Antibody Fv designs against an HTH HARE-type domain-containing protein

The target is an HTH HARE-type domain-containing protein from Halobacteria.

Target sequence: MIATRPPGFEQLLDVLEEAEEPLTAREILERLQARDVDAFETPYRVATVLGQIEERGGPVDVVEGSPYRYRSVE

Starting Fv, numbered sequentially along each chain: VH: QVQLVQSGAEVKKPGASVKVSCKAFGYTRHHDPIHWVRQAPGQGLEWVGWIFWAEDMENYAQKFQGRVTMTRDTSISTAYMELSRLRSDDTAVYYCARSGSGIGFNFYFGYWGQGTMVTVSS VL: DIQMTQSPSSVSASVGDRVTIACRASQSSSNYLNWYQQRPGKAPQLLIYATSERASGVPSRFSGSGSGTDFTLTINSLQPEDFATYYCQQTHGERVTFGGGTKLEIK

Predicted structure:
């Protein structure tokens, strides 16, 4: 069993906690890039990590839509 | 319980296009893309590309760039692959497969559709 | 793009034999390797993921190992249902490559 944190995990959560509204994976990536966080190359990688966090009961909520959006769970 | 069901067999002439559908039943993780993999008769597996559910994003194998278009309709849980300017060597079974993802963004395919035979002949 | 080379392309073996199938990546990486089994006329099925993890329902006679460029699938004590074609697969840069396949036939 492999139980490791993906790179950039804490920075993803910080972006969501600071956001005033749910964000798309592309919007999250843009905010990470603005902070010189380069752990993610594409919105796909952001969405994948956030989905895995939510699936494992972490502090992320997935808002269904087209596109999907993500927010912090308080 | 997860099941991928594909559209039926197609017979096409060279130069035509084909559009294959893949409908997902049961639980679908929207952060797991749908991949397309083809297999010519008697040959190995060849990756065509993937499309993502959560956002309309895709990635195609270079061999198919410019000839393949992948789309999805999340309201009916269906992914599509369209291949244009068909030629005889596009004759193959086309599979859709749902990726599981592990650590490090390594795709692995735990769920496969039944396959769609596309025959291109004059 | 990374190329995956499988060897042998075919192997003939008897029930009860041990068989080892090799998969070699053209470039070294820390990426995991996966294995699929395909019976004639059927879709491929996941056999091994994350290099050494058996998929649900896969018997313990199947094992995977390796790292870098060199990976192996070992089948201990072959059973009649194991005669199939086996494919390795990796992901690099969100793109997928399969090996050319290894056909396992009854001797």
């Amino acid at each position: 069993m492999i139980a490791t944190r993906p790179p950039g995990f804490e920075q993803l959560l910080d972006v969501l906690e600071e956001a005033e509204e749910p964000l798309t994976a592309r919007e999250i990536l843009e905010r990470l890039q603005a902070r010189d966080v380069d752990a993610f190359e594409t919105p796909y990688r952001v969405a994948t990590v956030l989905g895995q966090i939510e699936e494992r009961g972490g502090p992320v909520d997935v808002v269904e839509g087209s596109p999907y959006r993500y927010r912090s769970v308080e | 319980q997860v099941q991928l069901v594909q559209s039926g067999a197609e017979v096409k002439k060279p130069g035509a296009s084909v559009k294959v559908s893949c409908k997902a039943f049961g639980y679908t993780r929207h952060h797991d893309p749908i991949h397309w993999v083809r297999q010519a008769p008697g040959q190995g597996l060849e990756w065509v590309g993937w499309i993502f559910w959560a956002e309309d994003m895709e990635n195609y194998a270079q061999k198919f760039q410019g000839r393949v278009t992948m789309t999805r309709d999340t309201s009916i849980s269906t992914a599509y692959m369209e291949l244009s300017r068909l030629r005889s060597d596009d004759t193959a079974v086309y599979y859709c497969a749902r990726s599981g993802s592990g650590i490090g963004f390594n795709f692995y395919f735990g769920y496969w559709g039944q396959g769609t035979m596309v025959t291109v002949s004059s | 793009d990374i190329q995956m080379t499988q060897s042998p392309s075919s192997v003939s073996a008897s029930v009860g034999d041990r068989v080892t199938i090799a998969c070699r990546a053209s470039q070294s990486s820390s990426n995991y390797l996966n294995w699929y089994q395909q019976r004639p006329g059927k879709a491929p099925q996941l056999l091994i993921y994350a290099t050494s993890e058996r998929a649900s329902g896969v018997p313990s006679r199947f094992s995977g190992s390796g790292s870098g460029t060199d990976f192996t699938l070992t089948i201990n004590s072959l059973q009649p249902e194991d005669f199939a074609t086996y494919y390795c697969q990796q992901t690099h840069g969100e793109r997928v490559t399969f090996g050319g396949g290894t056909k396992l036939e009854i001797k």

All structures and binding outcomes here come from computational prediction rather than measurement.

The first design changes light Val96 to Leu, and predicted binding goes down. The valine has no steady contact with the target, and the variant cannot be placed reliably, so contacts do not explain the loss. The starting sequence remains the working design.

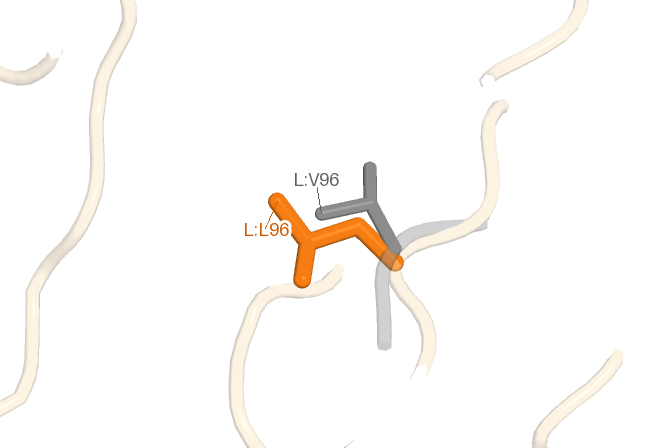
Light Val96 to Leu is laid onto the earlier pose, old side chain gray and new orange, with no target residue (blue in close-ups) near enough to draw. Throughout, dashed lines are the polar contacts of just the one model drawn; a bond that most other predictions lack is treated as absent in the text.

Where light Glu94 to Ile is made, modelled affinity slips. The glutamate hydrogen-bonds to target Thr42, rests against target Tyr44 and forms a salt bridge with target Arg45. Isoleucine cannot supply those polar interactions, a plausible reason for the loss, though its pose is uncertain. The glutamate stays.

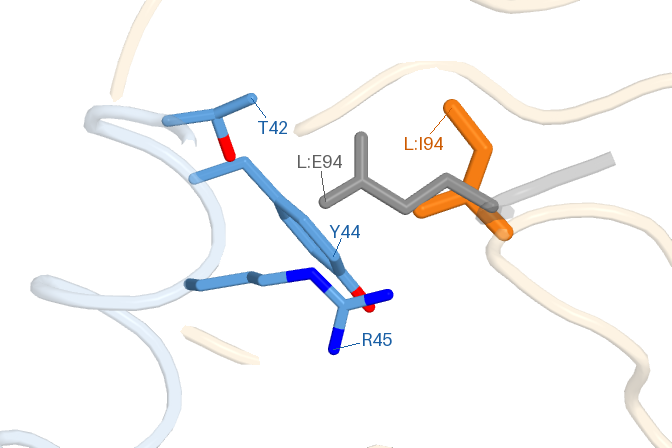
Light Glu94 to Ile is shown with target Thr42, Tyr44 and Arg45.

Once heavy Tyr27 to Phe is introduced, the Fv is predicted to bind neither more tightly nor more weakly. Neither ring steadily touches the target, so the hydroxyl appears to matter little. The working design keeps tyrosine.

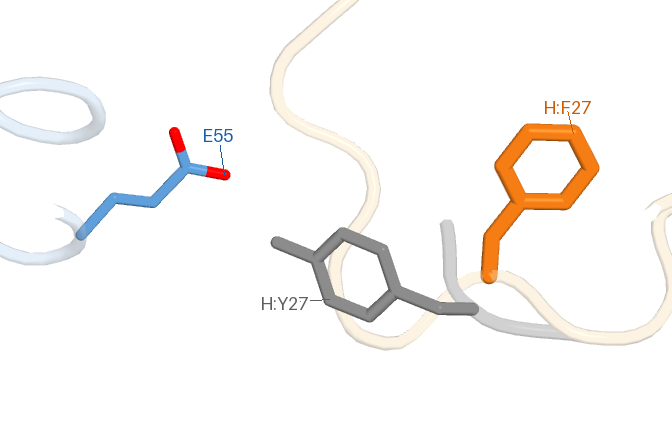
Heavy Tyr27 to Phe is shown with target Glu55.

According to the prediction, light Glu94 to Leu makes the binder worse at holding the target, and it is set aside. No dependable pose emerges. Like isoleucine, leucine offers only hydrocarbon, which suggests that the site beside target Thr42 and Arg45 prefers the carboxylate.

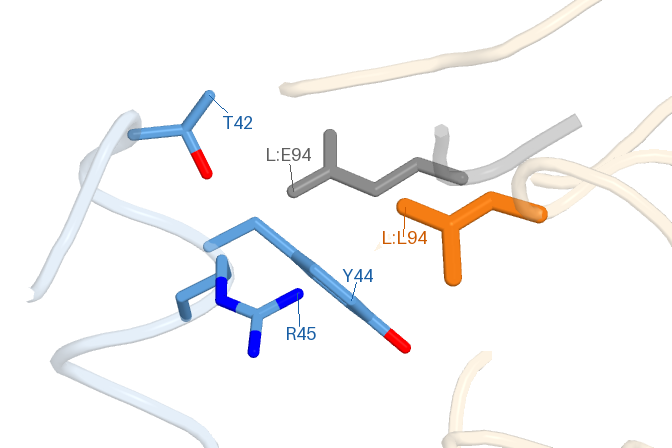
Light Glu94 to Leu appears beside target Thr42, Tyr44 and Arg45.

The computed effect of heavy Ser99 to Leu together with heavy Ser101 to Leu is an improvement in binding. Both sit in CDR-H3, the third heavy-chain binding loop. Heavy position 99 goes from no steady contact to grazing target Tyr44, Thr48 and Gln52, while heavy position 101 trades a hydrogen bond to target Gln52 for packing against target Gln52 and Arg56. Even polar residues have carbon stretches that leucine can cover, which may explain the gain. The pose also shifts, giving heavy Arg29 a salt bridge with target Glu54. Neither replacement can take sole credit, and both enter the working design.

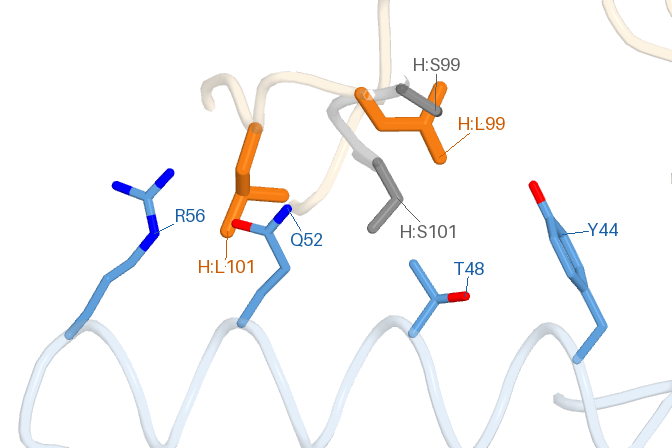
Heavy Ser99 to Leu and Ser101 to Leu are shown with target Tyr44, Thr48, Gln52 and Arg56, the old binder laid onto the new pose.

With heavy His31 to Ser, predicted binding stays put. Histidine hydrogen-bonds to the backbone of target Gly51 and lies against target Gly51 and Tyr68. Serine retains only the tyrosine contact, so that hydrogen bond seems dispensable. The working design is unchanged.

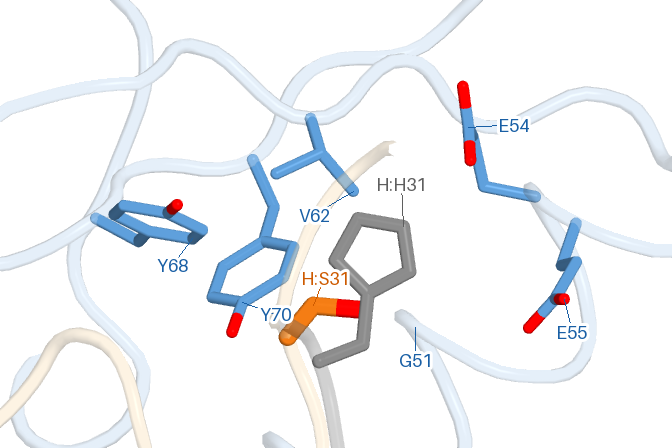
Heavy His31 to Ser appears among target residues including Gly51 and Tyr68.

Where light Glu94 to Asn is made, expected affinity falls sharply, and the replacement is dropped. In the working design the glutamate now lies against target Thr42 and Tyr44 without its earlier salt bridge, so that bridge cannot be the whole explanation. Asparagine is polar but shorter and neutral, suggesting that charge or reach matters, although the variant gives no reliable pose to inspect.

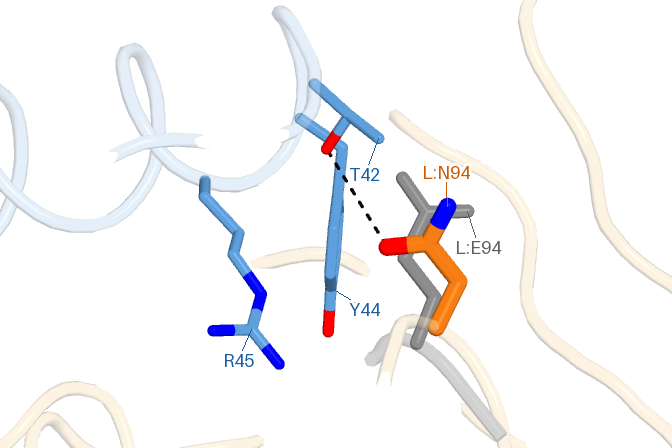
Light Glu94 to Asn is shown with target Thr42, Tyr44 and Arg45.

Once heavy Trp50 to Val is introduced, the Fv becomes a weaker binder in the prediction. Tryptophan sets its broad ring against target Tyr44. The much smaller valine probably cannot cover that surface, though the variant's placement is uncertain. Tryptophan is retained.

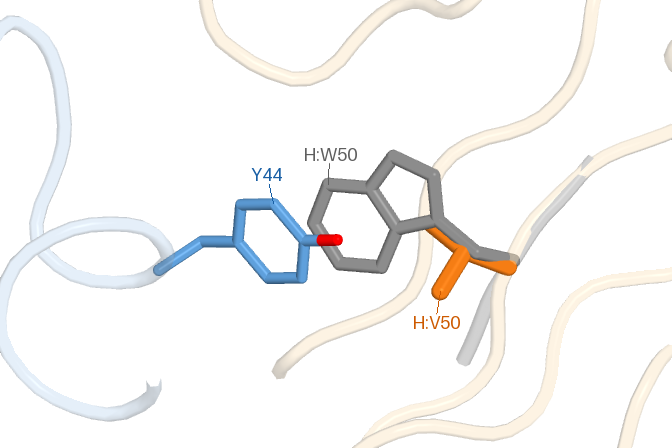
Heavy Trp50 to Val appears beside target Tyr44.

According to the prediction, heavy Phe107 to Glu makes the binder far better at holding the target. Phenylalanine lies against target Arg45, Thr48, Val49 and Gln52, whereas glutamate forms a salt bridge with that arginine. Pairing the charge seems to be worth more here than broad contact from a ring. Nearby, heavy Leu99 settles against target Tyr44, and the backbone of heavy Gly102 gains a hydrogen bond to target Arg56. This replacement joins the working design.

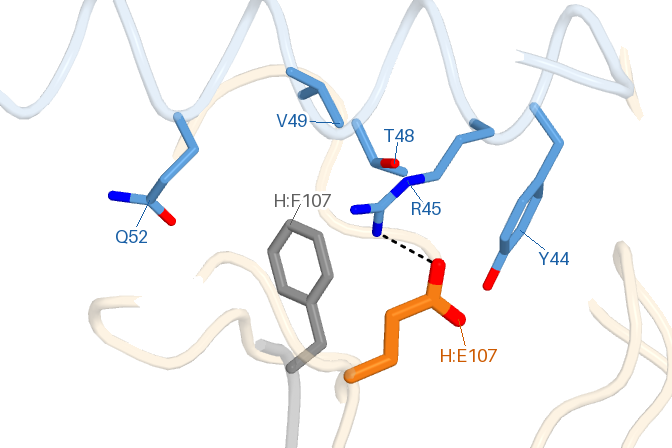
Heavy Phe107 to Glu is shown with target Tyr44, Arg45, Thr48, Val49 and Gln52.

The modelled effect of heavy Phe52 to Thr combined with light Glu94 to Asn is a large reduction in binding. The phenylalanine spans target Tyr44, Ala47 and Thr48, while threonine reaches only the tyrosine. Asparagine merely brushes target Thr42 and Tyr44, where glutamate packs. Because the light-chain replacement is already very costly alone, the share due to the lost ring is unknown. Neither is kept.

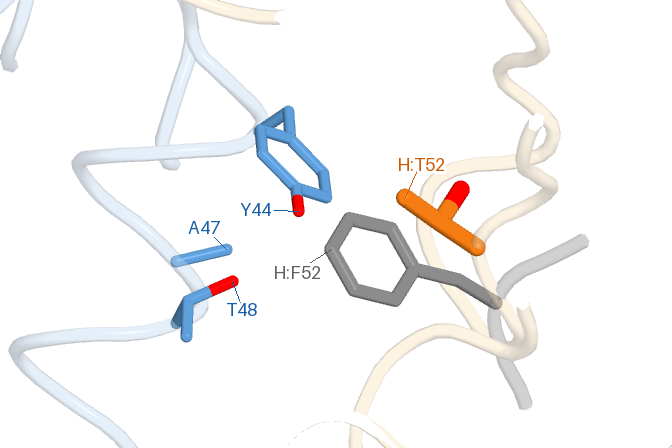
Heavy Phe52 to Thr appears with target Tyr44, Ala47 and Thr48.

With heavy His30 to Arg and heavy Leu99 to Ser together, predicted binding goes down steeply. Histidine and arginine both only skim target Tyr68, while the return to serine gives up most of leucine's contact with target Tyr44. That lost packing is a possible cause, but this pair cannot separate the two effects. The working design stands.

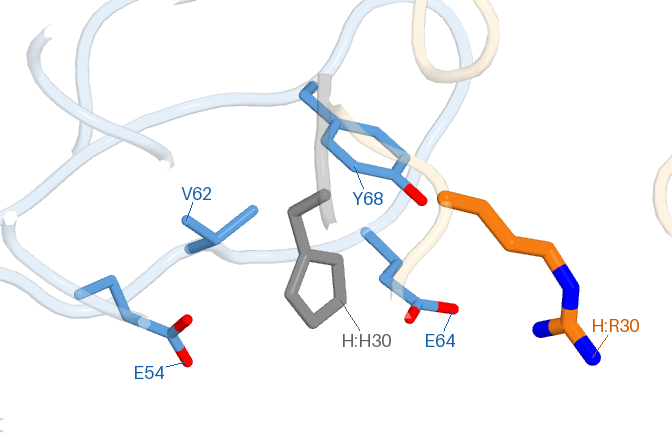
Heavy His30 to Arg is shown with target Glu54, Val62, Glu64 and Tyr68.

Where heavy Glu55 to Ile is made, computed affinity climbs. This CDR-H2 glutamate has no steady target partner, whereas isoleucine nestles against target Pro43 and Tyr44, whose rings plausibly suit a nonpolar neighbor. Heavy Ala54 also regains a backbone hydrogen bond with target Tyr68, and heavy Asp56 hydrogen-bonds to target Ser66. The isoleucine is carried forward.

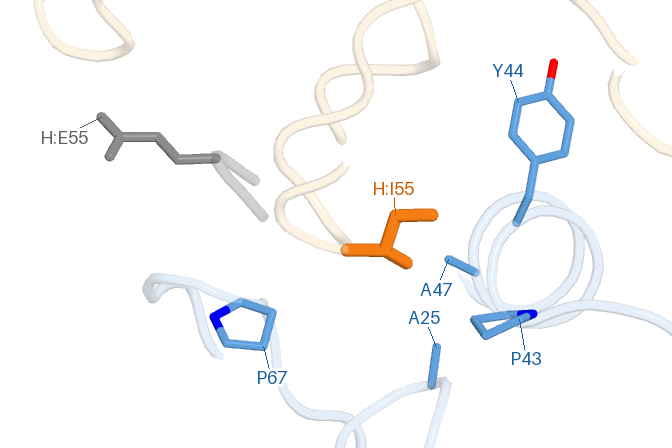
Heavy Glu55 to Ile is shown with target Ala25, Pro43, Tyr44, Ala47 and Pro67, the old binder laid onto the new pose.

Once heavy His30 to Arg is introduced alone, the modelled Fv is neither a tighter nor a weaker binder. Histidine by now touches target Gly51, Glu55 and Val62 and hydrogen-bonds to target Glu54. Arginine instead makes a backbone hydrogen bond to target Tyr68, and is not adopted. Its neutrality points to heavy Leu99 to Ser as the source of the earlier paired loss, although the working design has since changed.

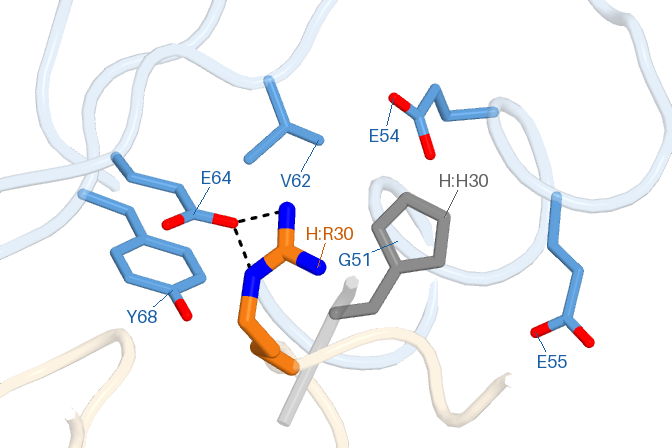
Heavy His30 to Arg appears among target Gly51, Glu54, Glu55, Val62, Glu64 and Tyr68.

According to the prediction, heavy His30 to Ile makes the binder no better or worse at holding the target. The histidine's contacts again give way to a backbone hydrogen bond with target Tyr68. Such a bond needs no particular side chain, which may explain why such different residues are tolerated. Histidine stays.

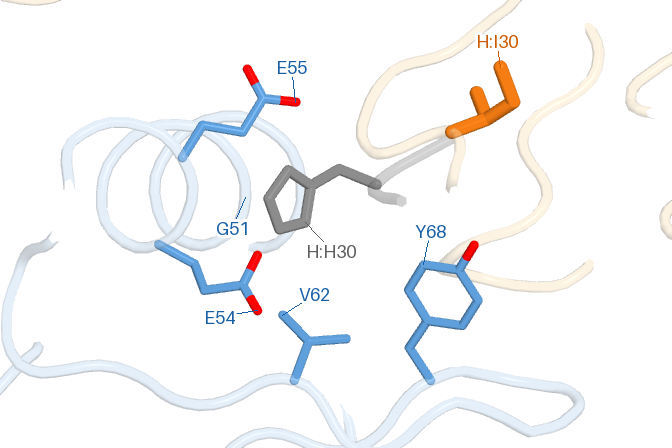
Heavy His30 to Ile is shown with target Gly51, Glu54, Glu55, Val62 and Tyr68.

The predicted effect of light His92 to Gln on binding, judged against the working design, is neutral. Although this position is in CDR-L3, neither residue steadily engages the target, and the replacement is left out.

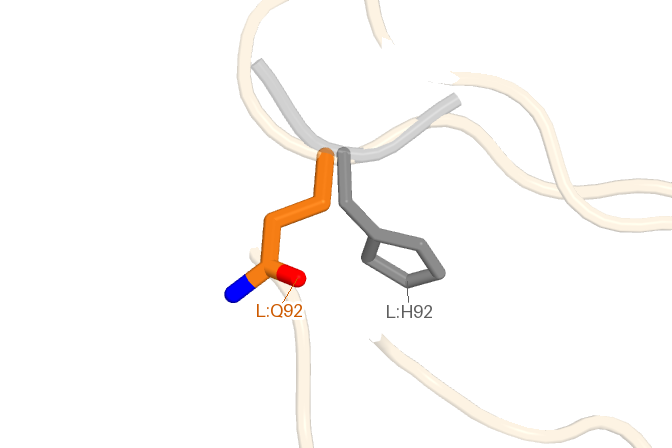
Light His92 to Gln has no target residue close enough to draw.

After heavy Ile103 to Trp, expected affinity for the target is reduced. Isoleucine hydrogen-bonds through its backbone to target Arg56, while tryptophan leans on the arginine without that bond. Heavy Pro33 and Phe52 also lose contact with target Thr48, suggesting that the bulky ring disturbs the wider fit. Isoleucine is kept.

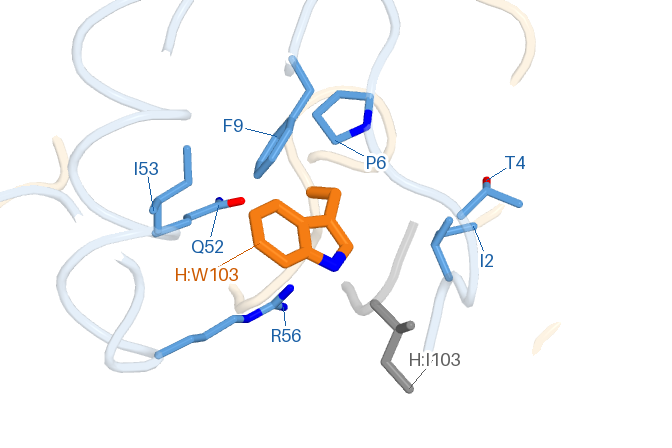
Heavy Ile103 to Trp is shown with target residues including Pro6, Gln52, Ile53 and Arg56, the old binder laid onto the new pose.

The best design overall carries heavy Glu55 to Ile, Ser99 to Leu, Ser101 to Leu and Phe107 to Glu, with the light chain unchanged. Its interface is modelled with confidence, and it is predicted to bind far better than the start.

Final sequence: VH: QVQLVQSGAEVKKPGASVKVSCKAFGYTRHHDPIHWVRQAPGQGLEWVGWIFWAIDMENYAQKFQGRVTMTRDTSISTAYMELSRLRSDDTAVYYCARLGLGIGFNEYFGYWGQGTMVTVSS VL: DIQMTQSPSSVSASVGDRVTIACRASQSSSNYLNWYQQRPGKAPQLLIYATSERASGVPSRFSGSGSGTDFTLTINSLQPEDFATYYCQQTHGERVTFGGGTKLEIK

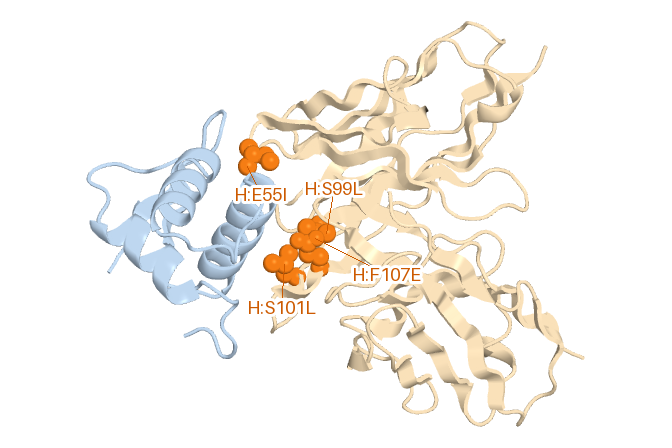
The final complex shows the target in pale blue, the binder in pale orange and the side chains that differ from the start as orange spheres.

Against this target, the predictions favor nonpolar packing around target Tyr44 and Thr48, supplied by heavy Trp50, Ile55, Leu99 and Leu101, with the leucines gained as a pair. Heavy Phe52 shares that surface, though its own contribution is not isolated. They also favor glutamate at heavy position 107, paired with target Arg45, and at light position 94, beside target Thr42 and Tyr44. The backbone of heavy residues 101 to 103 appears best left free to hydrogen-bond with target Arg56.

The predictions argue against nonpolar or shorter neutral residues at light 94, small side chains at heavy 50 and probably heavy 99, tryptophan at heavy 103 and leucine at light 96. Heavy positions 27, 30 and 31 and light position 92 tolerate the replacements tried, with no predicted gain.